Engineer: The target is a UPF0033 domain-containing protein from a Syntrophomonadaceae bacterium, possibly just one domain of it, and the binder is a nanobody.

Target sequence: MVKEVDVRGLSCPLPVIKTKKALEEKNDEPILVLIDTEISVENISRLIKSTGHNFKIEKKNDIYHLIIKQREKH

Starting nanobody: QVQLQESGGGLVQPGGSLRLSCAASGDISSYFSVGWYRQSPGKQRELVATILSDGGTYHVYSVKGRFTISRENAKNAWYLQMNSLKPEDTGVYYCHAFHFRIGESWGQGTQVTVSS

A model of the two together, with the target as the first chain:
């Protein structure tokens, strides 16, 4: 299962804030963030890197799909 | 975590001006964003303006050209200059700060009333 976070249509800084709240939830599910602007992609990427998480991004039909993989290290 | 305190709210006639100030209890230079939200009676709190650590600003469309956000990191403060005020600008204005690690901080709000 994937937890979906839709930040399309939100103004700065709301996309970053909403993504951080999703990262703070204690679960192991990957997070899918739906994003409509390059600026939000850049700022969310900075947030994710600051937390040590890995992510991948794909653009489909003018929507960015950013998938955050939760770390599982011992 | 910083504590935030608004000042400068009040009652003003349409077309008038107010300047809101937010004072933070500590250093805000490392915060990703600082800004202002407002809440009108019966509505959800909405973003009004934000200023990022790199100096980038955003103003919601309804206030562009009338409101200007500014930031003084040396004073741990930021401001909202509100000109050409309209009755629909009436509401409680909250200062807000967001840090990647700390999260959100909110002020307690200051009332702005625009009425004849």
């Amino acid at each position: 299962m994937v937890k979906e976070v839709d930040v399309r249509g939100l103004s700065c800084p709301l996309p970053v804030i909403k993504t951080k709240k999703a990262l703070e939830e204690k679960n192991d599910e990957p997070i899918l963030v739906l994003i409509d602007t390059e600026i939000s992609v850049e700022n969310i990427s900075r947030l994710i890197k600051s937390t040590g998480h890995n992510f991948k991004i794909e653009k489909k039909n003018d929507i960015y799909h950013l998938i955050i993989k939760q770390r599982e290290k011992h | 975590q910083v504590q935030l305190q608004e000042s400068g709210g009040g009652l003003v006639q349409p077309g008038g001006s107010l300047r809101l100030s937010c004072a933070a209890s500590g250093d805000i230079s490392s915060y990703f964003s600082v800004g202002w939200y407002r809440q009108s009676p019966g509505k959800q709190r909405e973003l009004v303006a934000t200023i990022l650590s790199d100096g980038g600003t955003y103003h919601v469309y309804s206030v562009k050209g009338r409101f200007t956000i500014s930031r003084e990191n040396a004073k741990n403060a930021w401001y909202l200059q509100m000109n050409s005020l309209k009755p629909e600008d009436t509401g409680v204005y909250y200062c807000h700060a967001f840090h990647f690690r700390i999260g959100e901080s909110w002020g307690q709000g200051t009332q702005v009333t625009v009425s004849s």

What is the site like?

Analyst: The target offers a loop, Ser11 to Pro13, beside helices bearing hydrophobic Val16, Ile17 and Leu47 and positively charged Lys20 and Arg46. Numbering is sequential along each chain, not by an antibody scheme. All structures and changes in binding here are computed, not measured.

Engineer: Does the first candidate, Phe100Leu with Glu104Ser in CDR3, sacrifice binding strength?

Analyst: Yes, predicted strength falls sharply. Phe100 lies against the target's Val16, Arg46 and Leu47, while Glu104 touches Ile17 and forms a salt bridge with Lys21. The mutations remove a ring and a charge, and no reliable binding position emerges.

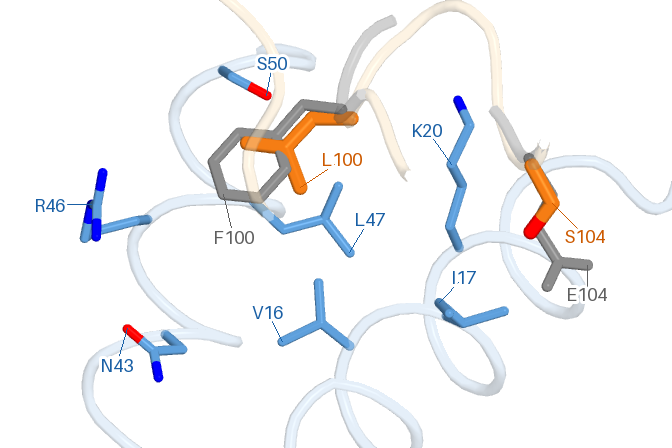
Phe100Leu and Glu104Ser near the target's Val16, Ile17 and Leu47, with old side chains gray, new ones orange and target residues blue. Throughout, dashed lines are the polar contacts of just the one model drawn; some don't hold up in repeat predictions, and the text doesn't count them.

Engineer: Would Gly103Trp with Glu104Trp compromise the nanobody's hold?

Analyst: Probably, and severely. Gly103 only grazes the target's Lys20, and Glu104 loses its charge again. The candidate cannot be placed with confidence; two adjacent indoles may be too bulky.

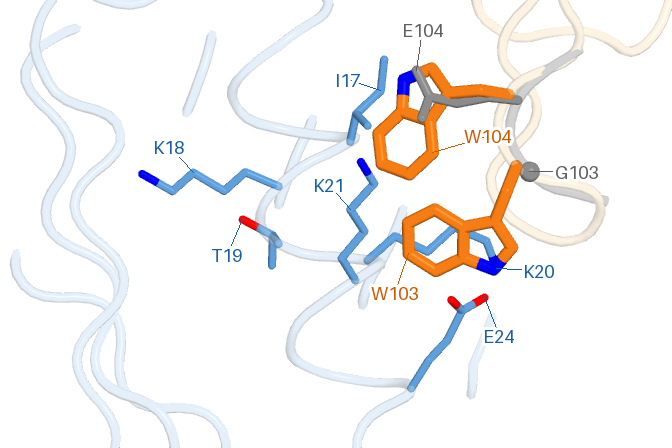
Gly103Trp and Glu104Trp near the target's Ile17, Lys20 and Lys21.

Engineer: How does Ser53Asp in CDR2, with Gly103Val, affect recognition?

Analyst: Predicted recognition improves, making this the incumbent. Ser53 has no stable partner, whereas negatively charged Asp53 forms a salt bridge with the target's Arg46. Val103, like glycine, just brushes Lys20.

Elsewhere, the binder's Phe32 trades the target's Cys12 and Pro13 for Arg46, Thr50 reaches Cys12, and the His99 backbone hydrogen-bonds to Lys20, while Glu104 eases off Ile17. The new salt bridge plausibly helps, though the mutations arrive together.

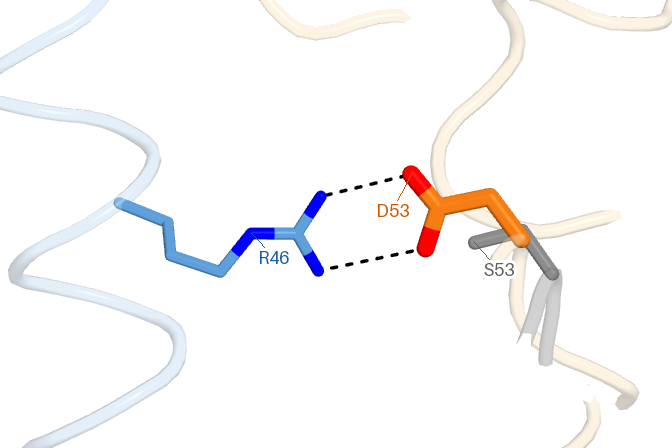
Ser53Asp beside the target's Arg46.

Engineer: Is Tyr58Phe with Glu104Gln predicted to strengthen or weaken binding?

Analyst: To weaken it greatly. Tyr58 in CDR2 rests against the target's Ser11 and hydrogen-bonds to it, while Glu104 now hardly touches Ile17 and Lys21. The variant's placement is uncertain, but losing the tyrosine hydroxyl is a reasonable suspect.

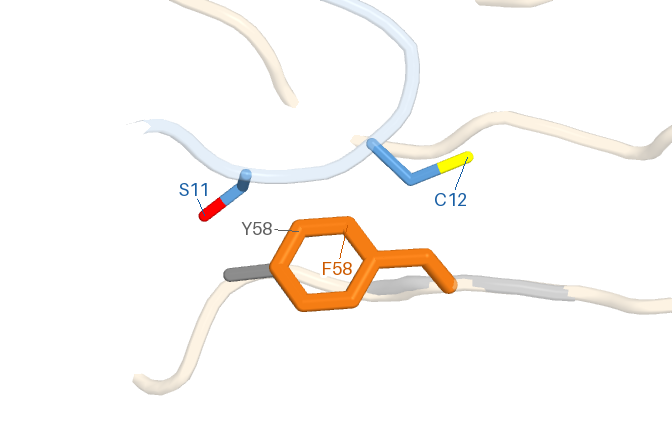
Tyr58Phe beside the target's Ser11 and Cys12.

Engineer: Is Phe98Leu with Arg101Ile a favourable change?

Analyst: No, it is predicted to be very unfavourable. Phe98 in CDR3 covers the target's Val16, Ile17 and Lys20; Arg101 skims Lys20, Ser50 and Thr51. No dependable complex emerges, perhaps because leucine cannot cover what the ring does.

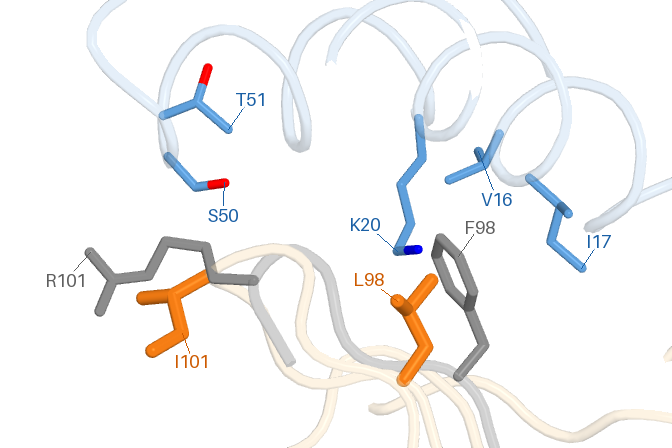
Phe98Leu and Arg101Ile near the target's Val16, Ile17, Lys20 and Ser50.

Engineer: Compared with the incumbent, does Phe100Leu with Arg101Lys improve binding?

Analyst: No, predicted binding declines steeply. Phe100 spans the target's Val16, Arg46, Leu47 and Ser50, but leucine keeps only Arg46 and Leu47. Lys101 settles against Ser50, which arginine only skims. This suggests that the smaller side chain at 100 underfills its patch.

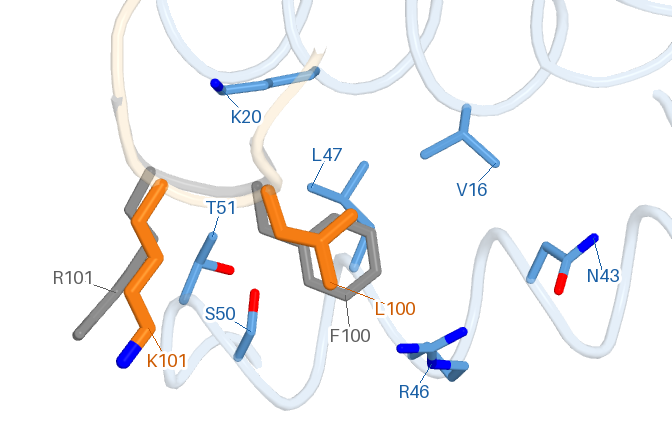
Phe100Leu and Arg101Lys near the target's Val16, Arg46, Leu47 and Ser50.

Engineer: Does Asp53Ser with Phe100Gln cost binding strength?

Analyst: Yes, the predicted cost is large. Serine gives up the charge that pairs with the target's Arg46, and glutamine brings a polar amide where the ring meets Val16 and Leu47. Either could explain why no convincing fit appears.

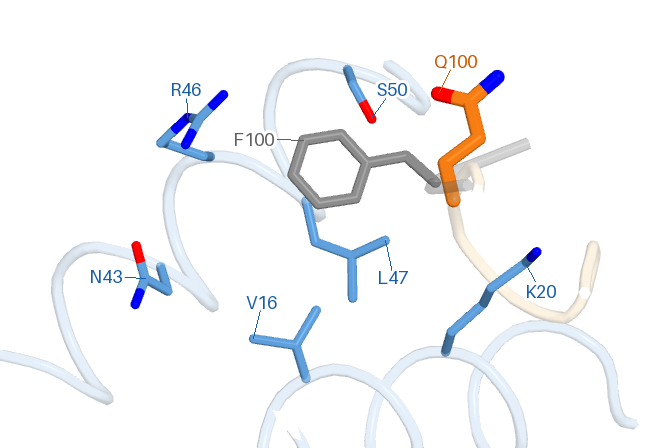
Phe100Gln near the target's Val16, Arg46 and Leu47.

Engineer: Would Ile102Leu with Glu104Ala loosen the hold?

Analyst: Unlikely; the modelled hold tightens, and this becomes the incumbent. Leu102 keeps isoleucine's backbone hydrogen bond to the target's Lys20. Ala104 has no lasting contact, where glutamate only brushes Ile17 and Lys21. These contacts don't explain the gain, but they show that this design can do without the glutamate.

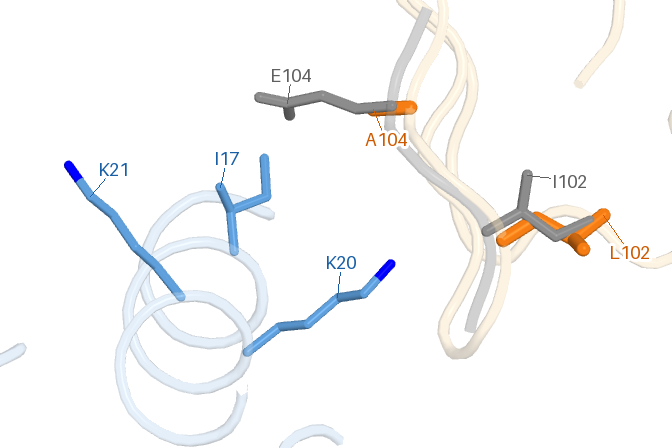
Ile102Leu and Glu104Ala near the target's Ile17, Lys20 and Lys21.

Engineer: What does Ser33Trp with Thr50Val do to recognition?

Analyst: Predicted recognition suffers badly. The binder's Ser33 in CDR1 and Thr50 in CDR2 both touch the target's Pro13, and Thr50 also meets Cys12. The candidate has no trustworthy placement. Tryptophan may crowd the proline, and valine also removes a hydroxyl.

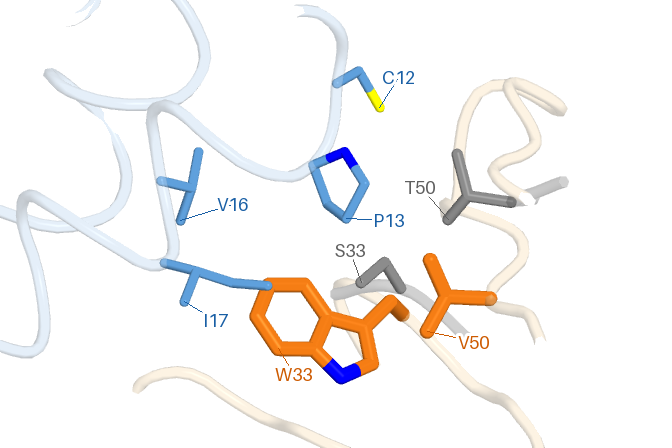
Ser33Trp and Thr50Val near the target's Cys12 and Pro13.

Engineer: Should Phe100Ile with Arg101Asp strengthen or weaken binding?

Analyst: It is expected to weaken it substantially. Branched isoleucine replaces the flat ring spanning the target's Val16 to Ser50 patch, and aspartate reverses the charge of a residue that grazes Lys20 and Ser50. The new contacts are unresolved.

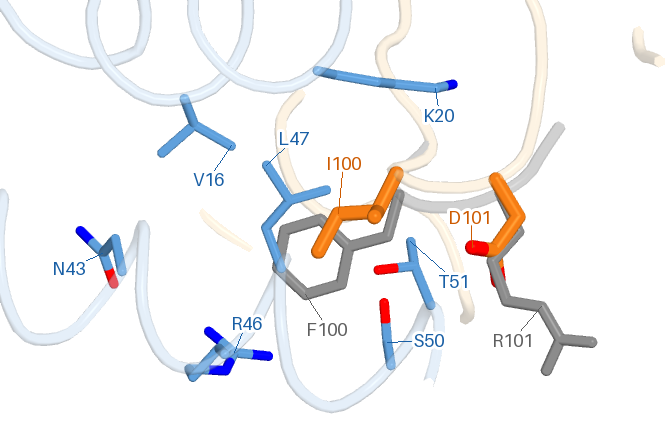
Phe100Ile and Arg101Asp near the target's Val16, Lys20, Leu47 and Ser50.

Engineer: Is Thr50Phe with Phe100Asn favourable?

Analyst: No, strongly unfavourable in the prediction. A large ring replaces the binder's compact threonine against the target's Cys12 and Pro13, while a short amide replaces the ring against Val16 and Leu47. Crowding at one spot and a gap at the other could account for the lack of a clear fit.

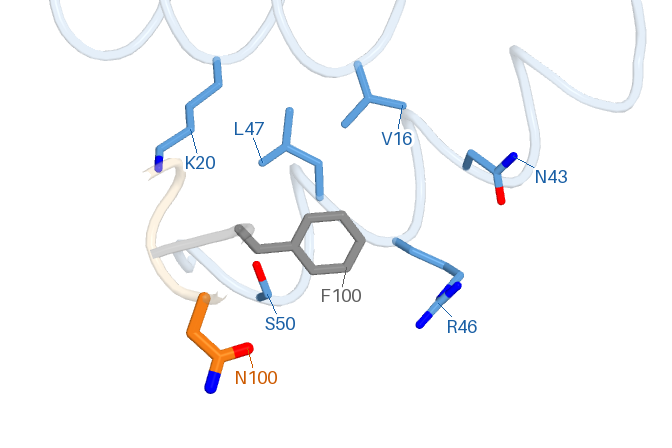
Phe100Asn near the target's Val16, Arg46 and Leu47.

Engineer: Does Asp53Asn with Leu102Ile bind better than the incumbent?

Analyst: No, computed binding is far worse. Asparagine resembles aspartate in shape but is neutral, and the salt bridge to the target's Arg46 disappears. The binder's Phe32 also loses Arg46, and Thr50 loses Cys12. Ile102 retains the backbone bond to Lys20. That points toward the charge at 53, although the return to isoleucine may contribute.

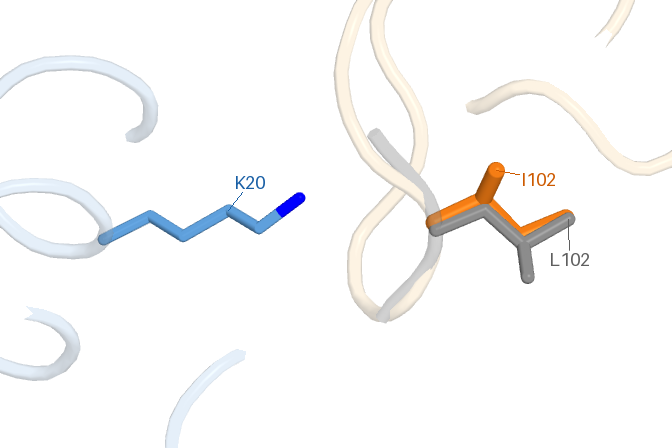
Leu102Ile beside the target's Lys20.

Engineer: Does Phe100Leu with Arg101Asp sacrifice strength?

Analyst: Yes, a great deal of predicted strength. The ring over the target's Val16 and Leu47 goes, along with the lightly engaged arginine, and the binding position becomes uncertain. Leucine at 100 has now fared poorly with three different partner mutations, which casts suspicion on it.

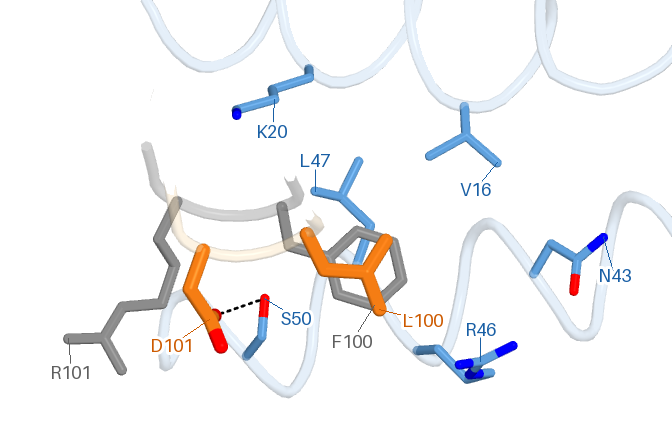
Phe100Leu and Arg101Asp near the target's Val16, Arg46, Leu47 and Ser50.

Engineer: Would Leu52Phe with Phe100Met compromise the hold?

Analyst: Yes, the predicted hold is much weaker. Leu52 in CDR2 sits against the target's Cys12, where a ring may not fit. Methionine is hydrophobic but lacks Phe100's rigid face for Val16 and Leu47. With no reliable structure, both explanations are tentative.

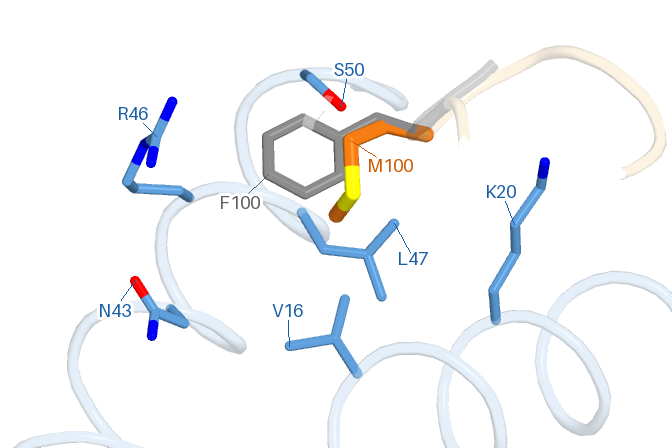
Phe100Met near the target's Val16, Arg46 and Leu47.

Engineer: How is recognition affected by Thr50Leu with Tyr58Met?

Analyst: It drops markedly in the prediction, with no settled placement. Leucine adds bulk beside the target's Cys12 and Pro13, and methionine removes the ring and hydroxyl facing Ser11. Both may disturb how CDR2 meets this loop.

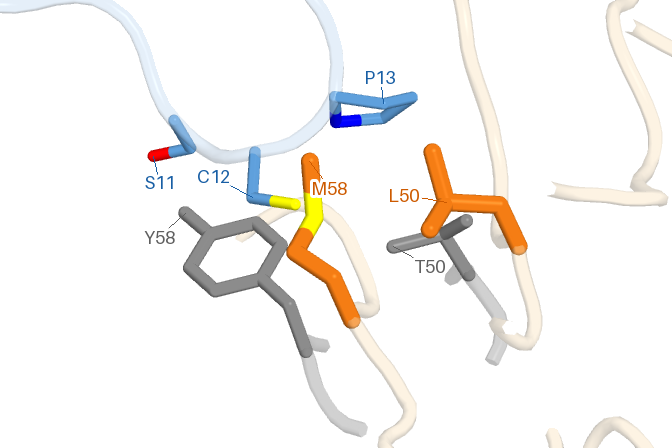
Thr50Leu and Tyr58Met near the target's Ser11, Cys12 and Pro13.

Engineer: Is Phe32Gln with Phe98Trp predicted to strengthen or weaken binding?

Analyst: To weaken it heavily. Phe32 in CDR1 lies against the target's Val16, Asn43 and Arg46, and Phe98 meets Val16 too. One becomes polar and the other larger, possibly spoiling the fit around that valine, though the variant's contacts cannot be established.

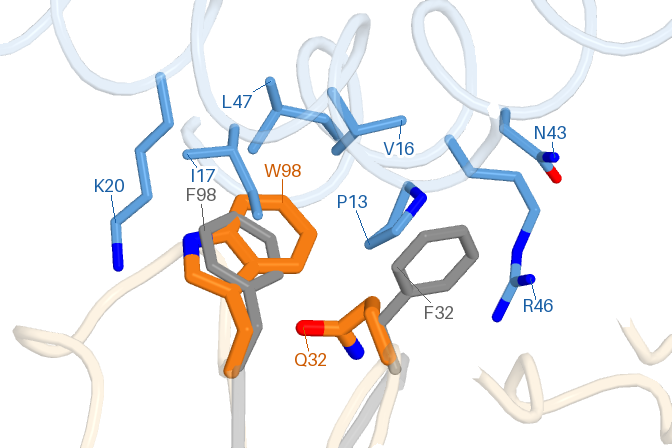
Phe32Gln and Phe98Trp near the target's Val16, Ile17, Lys20 and Arg46.

Engineer: Which design comes out best overall?

Analyst: The one carrying Ser53Asp, Ile102Leu, Gly103Val and Glu104Ala. It is predicted to bind far better than the start, with a confidently modelled interface.

Final nanobody: QVQLQESGGGLVQPGGSLRLSCAASGDISSYFSVGWYRQSPGKQRELVATILDDGGTYHVYSVKGRFTISRENAKNAWYLQMNSLKPEDTGVYYCHAFHFRLVASWGQGTQVTVSS

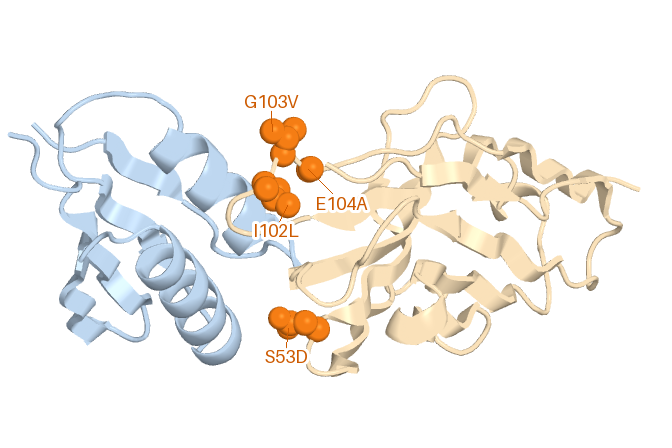
The final complex, with the target pale blue, the binder pale orange and the side chains that differ from the start as orange spheres.

Engineer: So what does this target want from a binder?

Analyst: The predictions favour phenylalanines at binder positions 32, 98 and 100, surrounding the target's Val16 and extending to Ile17, Arg46 and Leu47. They favour a negative charge at 53 facing Arg46, and CDR3 backbone hydrogen bonds from 99, 100 and 102 to Lys20.

At the target's loop, they favour the binder's compact Ser33 and Thr50, with framework Leu47, against Pro13, plus Leu52 against Cys12 and Tyr58 hydrogen-bonding to Ser11. Leu102, Val103 and Ala104 suit CDR3 without adding evident side-chain contacts.

They disfavour replacing those aromatic residues, neutralising Asp53, or adding bulk near Cys12 and Pro13. Because every candidate carries two mutations, each single-position preference remains an inference.